Student: How does this antibody Fv sit on its target, an HTH cro/C1-type domain-containing protein from Alteromonadales?

Target: MLDQDEVNALISKNLRAIRLERGYSLQRLGDVLNCSNQQYSLFELNKNRIFAAQLALIADFYGVDIGYFFSE

Starting design: VH: QVQLKESGPGLVQPSQTLSLTCTVSGFSLTKHMVNWVRQATGRGLEWMGGVDPGDTKLYNSALKSRLTITRDTSKSQVFLKMHSLQSEDTATYYCARMYPPIRGKESDKSAWGQGTTVTVSS VL: DIQMTQSPASLSASLGETVTIECRASEDITDELAWYQQKPGKSPQLLIYNADKLDTGVPSRFSGSGSGTQYSLKINSLQSEDVASYFCQHSYGDPKTFGGGTKLELK

Backbone model:
Amino acid sequence: MLDQDEVNALISKNLRAIRLERGYSLQRLGDVLNCSNQQYSLFELNKNRIFAAQLALIADFYGVDIGYFFSE
Amino acid sequence: QVQLKESGPGLVQPSQTLSLTCTVSGFSLTKHMVNWVRQATGRGLEWMGGVDPGDTKLYNSALKSRLTITRDTSKSQVFLKMHSLQSEDTATYYCARMYPPIRGKESDKSAWGQGTTVTVSS
Amino acid sequence: DIQMTQSPASLSASLGETVTIECRASEDITDELAWYQQKPGKSPQLLIYNADKLDTGVPSRFSGSGSGTQYSLKINSLQSEDVASYFCQHSYGDPKTFGGGTKLELK
Repeated sequence: MLDQDEVNALISKNLRAIRLERGYSLQRLGDVLNCSNQQYSLFELNKNRIFAAQLALIADFYGVDIGYFFSE
Repeated sequence: QVQLKESGPGLVQPSQTLSLTCTVSGFSLTKHMVNWVRQATGRGLEWMGGVDPGDTKLYNSALKSRLTITRDTSKSQVFLKMHSLQSEDTATYYCARMYPPIRGKESDKSAWGQGTTVTVSS
Repeated sequence: DIQMTQSPASLSASLGETVTIECRASEDITDELAWYQQKPGKSPQLLIYNADKLDTGVPSRFSGSGSGTQYSLKINSLQSEDVASYFCQHSYGDPKTFGGGTKLELK
């Protein structure tokens, strides 16, 4: 059975990993979601839950399958 | 393996235009930002600018009026052009992918080029 | 632009000592801070990302700490190969500015 806390932590970890590896600032990802650097950083820190539509926008921005954020 | 290599003239004259090329291998320019960073002898690192995976160019505001960064993804090359060179532009110029893979298991830790020294004679 | 202020600008220490280098950001950068090491004659190399995460292969005698606007790099049990310049850098926004650097020398 999937644990929601574990899945959310994995999403947050993957959000940070792809952003850093691609070289984007927090500001750039905030712009993708039309939110502040601070608001976006809370998704990466697993302090706010990201909505499915927001995650879809990010996947589209990066040109990756949304499954990336759920994989190890 | 991830590699970046700077190339260009080592000696240029004041007021001329500097043209540098960064040739990359082991990664795609459409997936990773490449940055230009310079360092005058005995000085700190200065981020000059970069080009992100979406081809957005970002510039240090102090250099923006005379700096142009472009890329050719089919040749895996990033270009730097800087006009109106002065003696204070004498530096080692690096191109860099500033973060190594975090999630990927790639073991190559060389994310910076070796640098190319540019001397502006006066 | 976010200014990054490093201190000290230079530092001399003996083998086996513990040293600390400070980095202050002009605004809260939410732990979006990296530390780079540049050995003499070499290109910079990443040591620490996200304020406290060691890059792969970095010796555990290096550690990072801090939050908000104040961050530190600590080197325990200084070794001769640690003679280098150290730079902090943020990725909170663009431009991704560096601190002024700290040159570490052996006594």

Tutor: All structures and outcomes here are computed, not measured, so real binding may differ. H: and L: mark the binder's heavy and light chains, target residues have no prefix, and numbering is sequential along each chain.

The heavy loops cover the helix end and turn from A17 to Y24, with H:R103 reaching N14, Y68 and S71. The light chain hydrogen-bonds to the backbone of L26 and Q27, and L:E32 forms a salt bridge with R19.

Student: Round one swaps in H:P100I, L:Y92L and L:K96R. The proline grazes E21, the tyrosine contacts L26, Q27, N37 and Q38, and the lysine touches G23 and S25. Would binding change?

Tutor: Yes, it is predicted to strengthen, making this the running best. H:I100 rests against L20, L:L92 keeps the backbone bonds but releases Q38, and L:R96 still bonds to G23. Hydrophobic contact with L20 may help, though no swap is isolated.

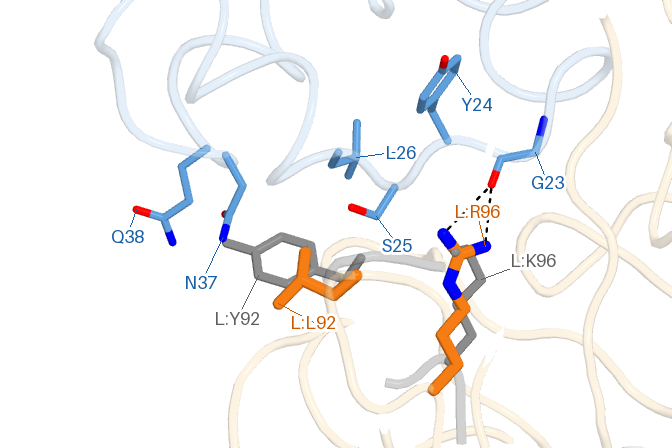
L:Y92L and L:K96R near G23, L26 and N37, with old side chains gray, new ones orange and target residues blue. Here and below, any dashes link polar atoms that lie close in one sampled model; some don't hold up in repeat predictions, and the text doesn't count them.

Student: What is the verdict on H:H32N, H:Y99K and L:T30N? Both heavy residues contact E21, while the threonine skims L26 and Q38.

Tutor: Very unfavourable; predicted binding drops sharply. The binder shifts, L:N30 meets L45 and K47, and both E21 contacts go. Those may help position the heavy chain.

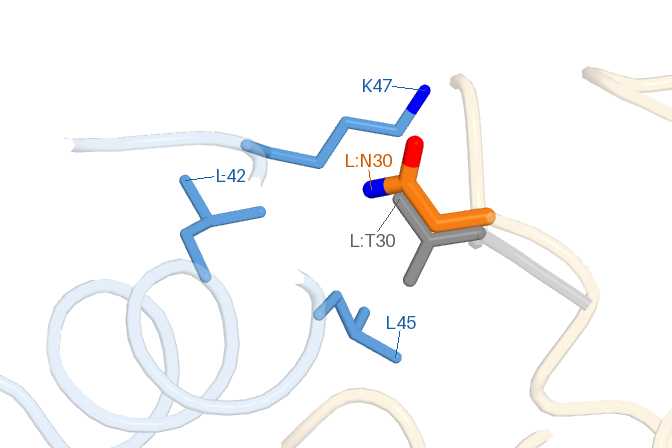
L:T30N near L45 and K47, with the old binder laid onto the new pose.

Student: Are H:Y99H, L:N50L and L:G93Y likely to make it stickier? H:Y99 leans on E21, L:N50 brushes R16 and L20, and L:G93 brushes S25 and Q27.

Tutor: No, it is expected to be far less sticky. No reliable placement emerges, so contacts cannot say why.

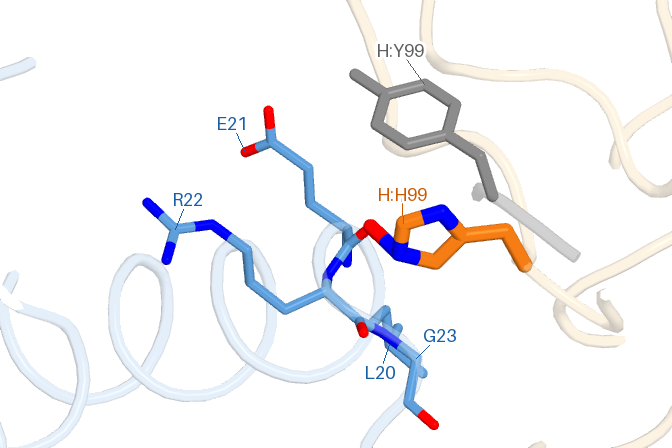
H:Y99H beside L20 through G23.

Student: Would H:D52E, H:G54A and L:D28S alter binding? H:D52 touches Y24 and pairs with R28, H:G54 grazes Y24, and L:D28 has no lasting contact.

Tutor: Yes, modelled binding weakens. H:E52 keeps the salt bridge, but H:G104 loses its backbone bond to E21. Perhaps the added bulk nudges the heavy loops.

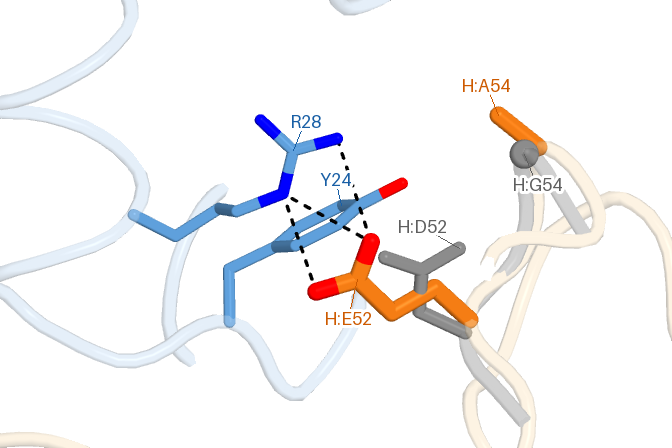
H:D52E and H:G54A beside Y24 and R28.

Student: How do you judge H:P53D, H:G104R and L:R96K? The old residues contact Y24, E21 and G23, respectively.

Tutor: Strongly unfavourable in the prediction, with no dependable binding arrangement. Losing proline's rigid ring against Y24 could matter, but that is conjecture.

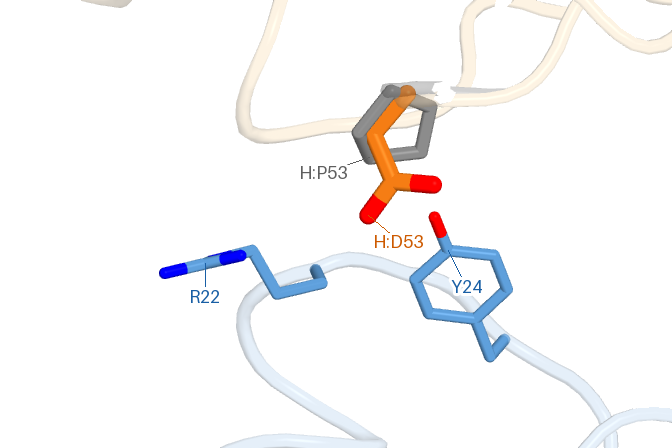
H:P53D near R22 and Y24, laid onto the earlier pose.

Student: Might H:R103L, H:G104D and L:R96K make it stickier? H:R103 bonds to N14, E21, Y68, S71 and E72, H:G104 to E21, and L:R96 to G23.

Tutor: No, predicted binding is much weaker and the placement uncertain. Leucine cannot replace arginine's side-chain hydrogen bonds, and aspartate may repel E21.

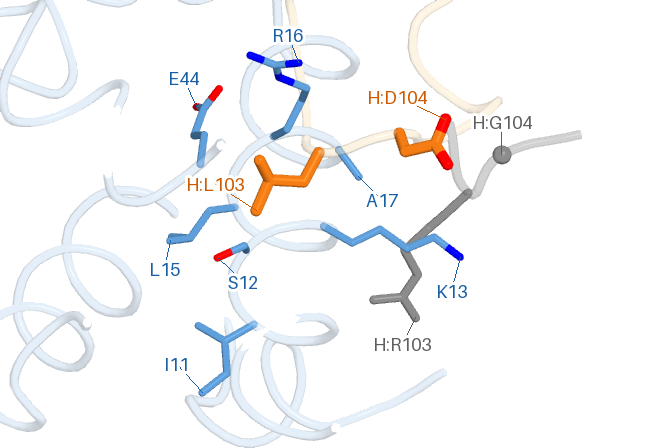
H:R103L and H:G104D near R16 and A17, laid onto the earlier pose.

Student: Round seven brings H:G54D, H:Y99G and L:T30Q. The glycine skims Y24, the tyrosine lies against E21, and the threonine skims L26 and Q38. Would it bind differently?

Tutor: Yes, more strongly in the model, so all three carry forward. H:D54 bonds to Y24 and pairs with R28, while L:Q30 settles against L26 and Q38. H:I100 trades its L20 packing for backbone bonds to L20 and E21, possibly because the neighbouring glycine lets the loop approach the helix end.

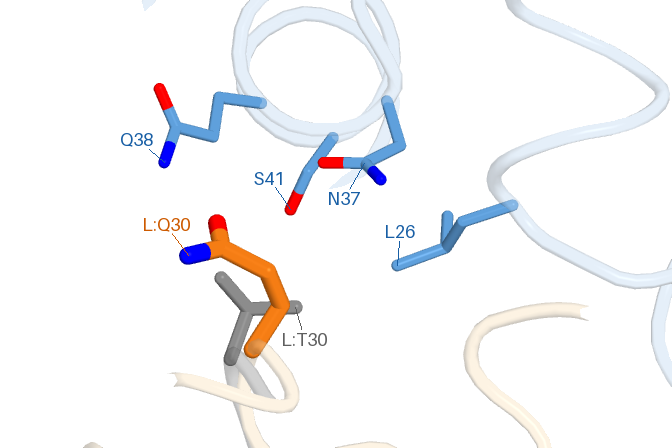
L:T30Q beside L26, N37 and Q38.

Student: What verdict goes to H:T56D, H:P101I and L:G93I? The threonine brushes R28, the proline rests on E21, and the glycine grazes S25 and Q27.

Tutor: Unfavourable; computed binding falls steeply. H:D56 gains a salt bridge to R28 and L:I93 meets Q27, but H:I101 scarcely reaches E21. The proline may be holding its loop in shape.

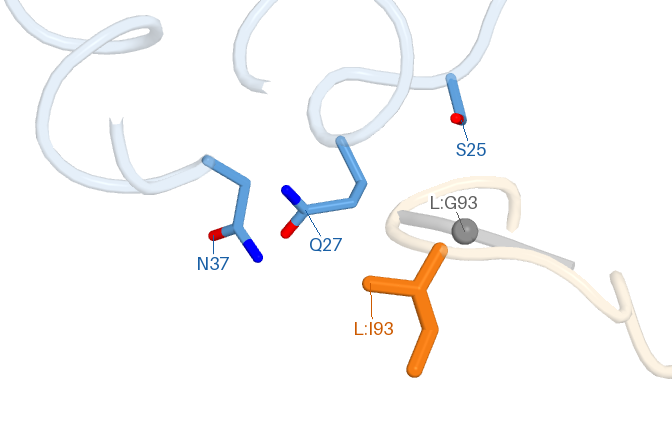
L:G93I near S25, Q27 and N37.

Student: Is it likely stickier with H:H32N, H:G99L and L:L92Y? The histidine bonds to E21, the glycine skims L20, E21 and G23, and the leucine contacts L26, Q27 and N37.

Tutor: No, far less sticky, by prediction. L:Y92 moves toward S41, L42 and L45, losing its backbone bonds to L26 and Q27, and H:N32 releases E21. H:I100 loses its bond to L20, perhaps through crowding by H:L99.

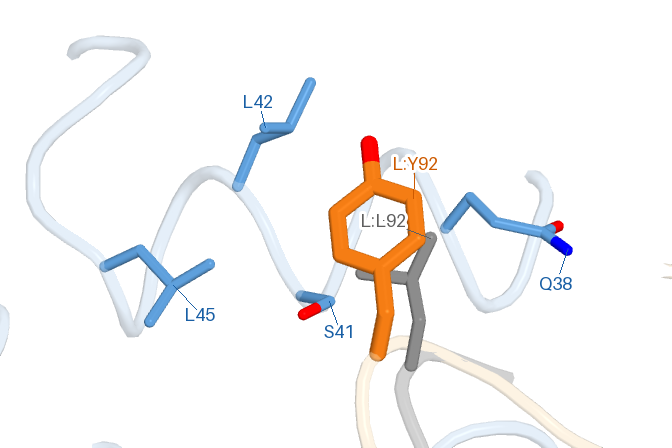
L:L92Y near Q38, S41, L42 and L45, with the old binder laid onto the new pose.

Student: Would H:P53D, H:T56W and L:E32Q change binding? H:P53 lies against R22 and Y24, H:T56 grazes R28, and L:E32 touches L26 and pairs with R19.

Tutor: Yes, it is predicted to weaken greatly, with no trustworthy placement. Neutral glutamine cannot keep the R19 salt bridge, which is one possible cost.

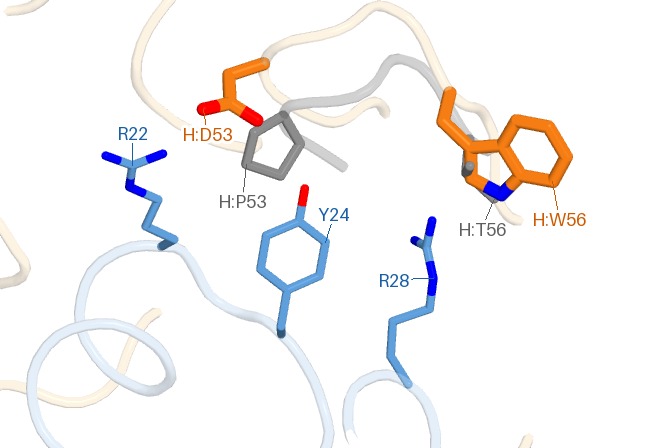
H:P53D and H:T56W near R22, Y24 and R28, laid onto the earlier pose.

Student: What is your verdict on H:M33Q, L:L92Y and L:R96K? The methionine bonds backbone to backbone with R22 and covers G23, the leucine contacts L26, Q27 and N37, and the arginine bonds to G23.

Tutor: Very unfavourable; modelled binding goes far down. The light positions keep their contacts, but H:Q33 hardly meets the turn, and H:D54 loses its Y24 bond. A looser fit there may be responsible.

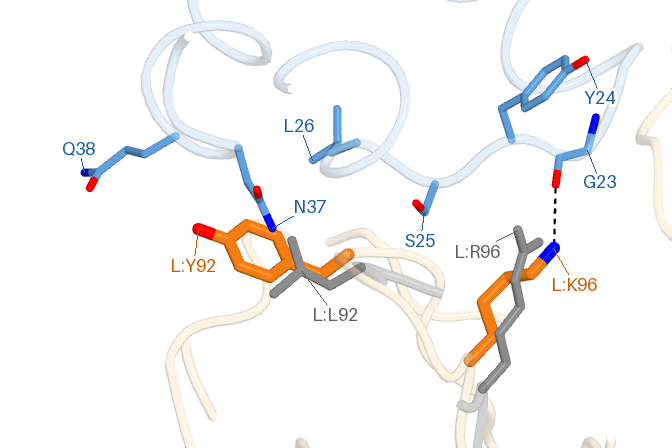
L:L92Y and L:R96K near G23, L26 and N37.

Student: Could H:T56G, H:R103G and L:S91A add stickiness? The arginine bonds to N14, Y68 and S71, whereas the threonine only brushes R28, and the serine S25 and L26.

Tutor: No, it is expected to be less sticky. Neither glycine holds a contact and L:A91 sits much as serine does, so the missing arginine is the likeliest cause.

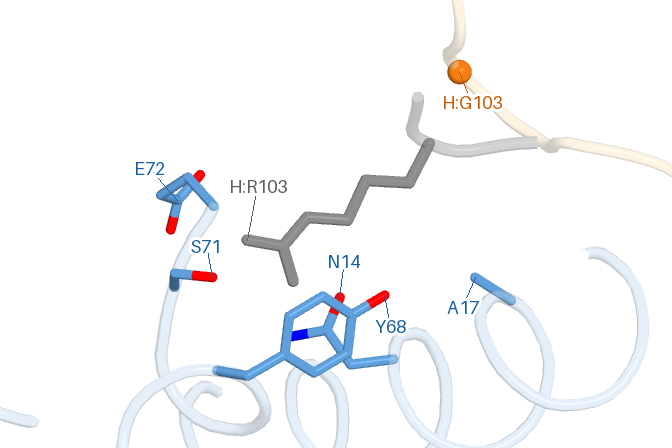
H:R103G near N14, Y68 and S71.

Student: Would binding differ with H:D54E, H:R103H and L:G93K? The aspartate engages Y24 and R28, the arginine holds N14, Y68 and S71, and the glycine skims S25 and Q27.

Tutor: Yes, it is computed to be far weaker. H:H103 contacts A17, E21 and Y68 but misses N14 and S71, while L:K93 meets Q27. H:E54 loses the salt bridge despite keeping its charge, suggesting that length matters there.

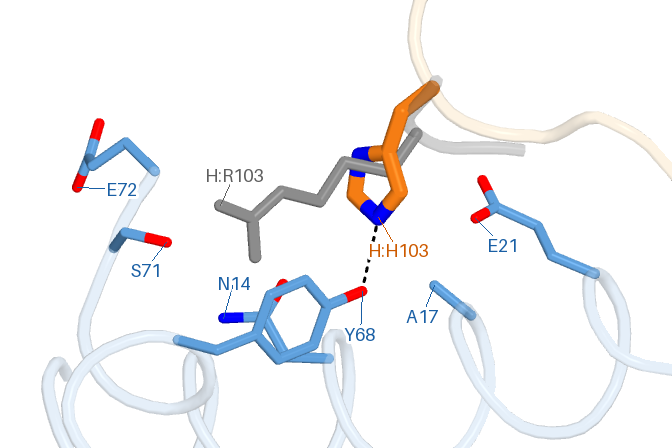
H:R103H among N14, A17, E21 and Y68.

Student: How would you rate H:I102V, L:N50Q and L:L92H? The isoleucine covers A17 and L20, the asparagine grazes R16 and L20, and the leucine contacts L26, Q27 and N37.

Tutor: Unfavourable; predicted binding drops a long way. L:Q50 bonds to R16 and L:H92 to N37, but H:V102 no longer covers L20, nor L:H92 the L26 side chain. New hydrogen bonds may not repay lost hydrophobic packing.

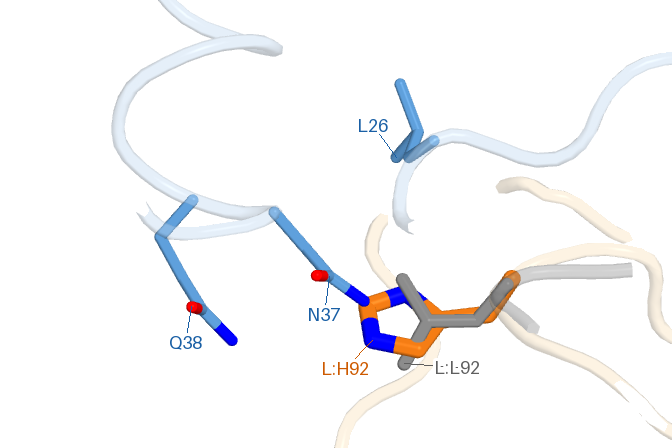
L:L92H beside L26, N37 and Q38.

Student: Are H:K31W, H:D52F and L:G93Q likely to increase stickiness? The lysine brushes R22, the aspartate touches Y24 and pairs with R28, and the glycine skims S25 and Q27.

Tutor: No, predicted binding is about the same, and round seven's design stays the running best. H:W31 reaches E21, R22 and V64, L:Q93 meets Q27, and H:F52 keeps Y24 without the salt bridge. Gains and losses may cancel.

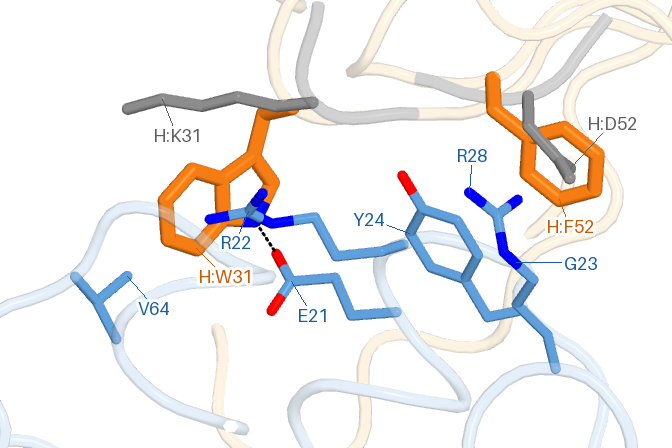
H:D52F and H:K31W near E21, R22, Y24 and V64.

Student: Would H:P53V, L:Y49R and L:G93S affect binding? The proline rests on R22 and Y24, the framework tyrosine on L20, and the glycine lightly on S25 and Q27.

Tutor: Yes, modelled binding is much weaker. Without a credible placement the cause is unclear, though a charge beside hydrophobic L20 and another lost proline are both suspects.

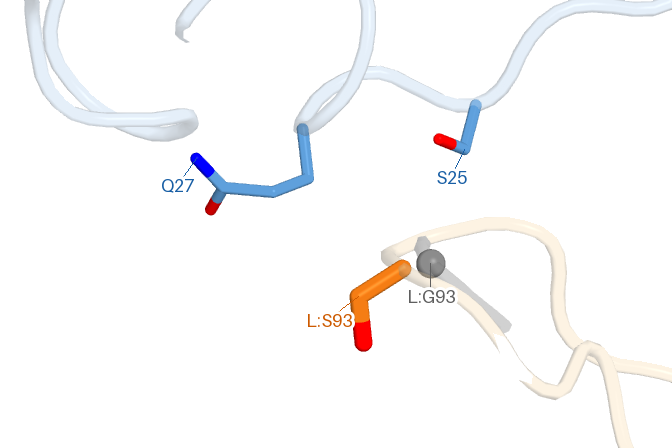
L:G93S beside S25 and Q27.

Student: What verdict would you give H:T56W, H:G99M and L:S91L? All replace glancing contacts: H:T56 with R28, H:G99 with L20, E21 and G23, and L:S91 with S25 and L26.

Tutor: Strongly unfavourable; predicted binding falls and the arrangement is unresolved. All three add bulk, so crowding is plausible.

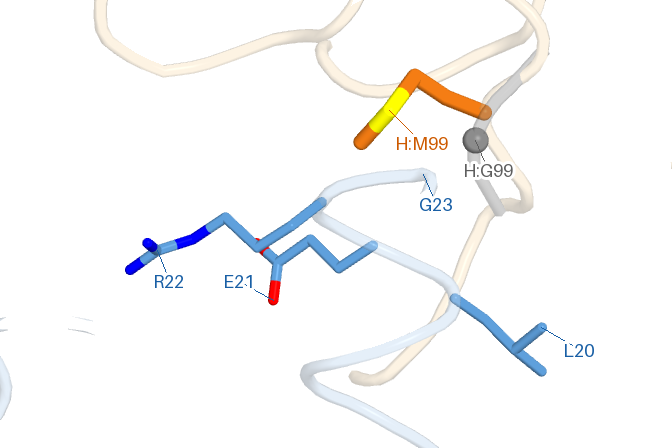
H:G99M beside L20 through G23.

Student: Might H:M33D, H:D52F and H:T56D make it stickier? The methionine contacts R22 and G23, the aspartate contacts Y24 and R28, and the threonine grazes R28.

Tutor: Yes, it is predicted to be stickier and becomes the running best. H:F52 covers G23 and Y24, H:D56 pairs with R28, and H:D33 stays against G23 without the R22 backbone bond. Earlier rounds with H:D52F or H:T56D bring no gain, so they may cooperate, one covering the turn while the other takes over the salt bridge. The accompanying swaps differ, however, so that is uncertain.

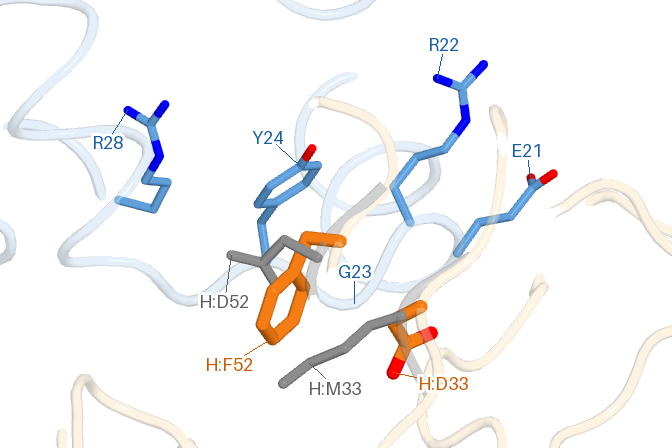
H:D52F and H:M33D near G23, Y24 and R28.

Student: Which design is best overall?

Tutor: That one, predicted to bind far better than the start. It carries H:M33D, H:D52F, H:G54D, H:T56D, H:Y99G, H:P100I, L:T30Q, L:Y92L and L:K96R.

Final design: VH: QVQLKESGPGLVQPSQTLSLTCTVSGFSLTKHDVNWVRQATGRGLEWMGGVFPDDDKLYNSALKSRLTITRDTSKSQVFLKMHSLQSEDTATYYCARMGIPIRGKESDKSAWGQGTTVTVSS VL: DIQMTQSPASLSASLGETVTIECRASEDIQDELAWYQQKPGKSPQLLIYNADKLDTGVPSRFSGSGSGTQYSLKINSLQSEDVASYFCQHSLGDPRTFGGGTKLELK

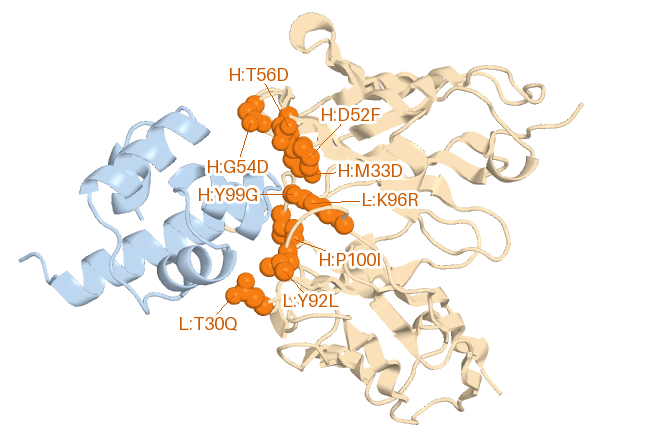
The final complex, with the target pale blue, the binder pale orange and side chains that differ from the start as orange spheres.

Student: What does this target want from a binder?

Tutor: The predictions favour short acids at H:54 and H:56 facing R28, and L:E32 facing R19. They favour a close fit around the helix end and turn: glycine at H:99, backbone bonds from H:I100, H:H32 bonding to E21, aromatic H:F52 over Y24, and H:D33 and L:R96 at G23. H:I102, L:Y49 and L:L92 give hydrophobic cover to A17, L20 and L26, while the long, polar H:R103 and L:Q30 reach hydrogen-bond partners farther out.

They argue against replacing H:P53 or H:P101, shortening H:R103, enlarging H:G99, or trading hydrophobic cover for polar contacts. Since the swaps always come in groups, each single-position preference remains an inference.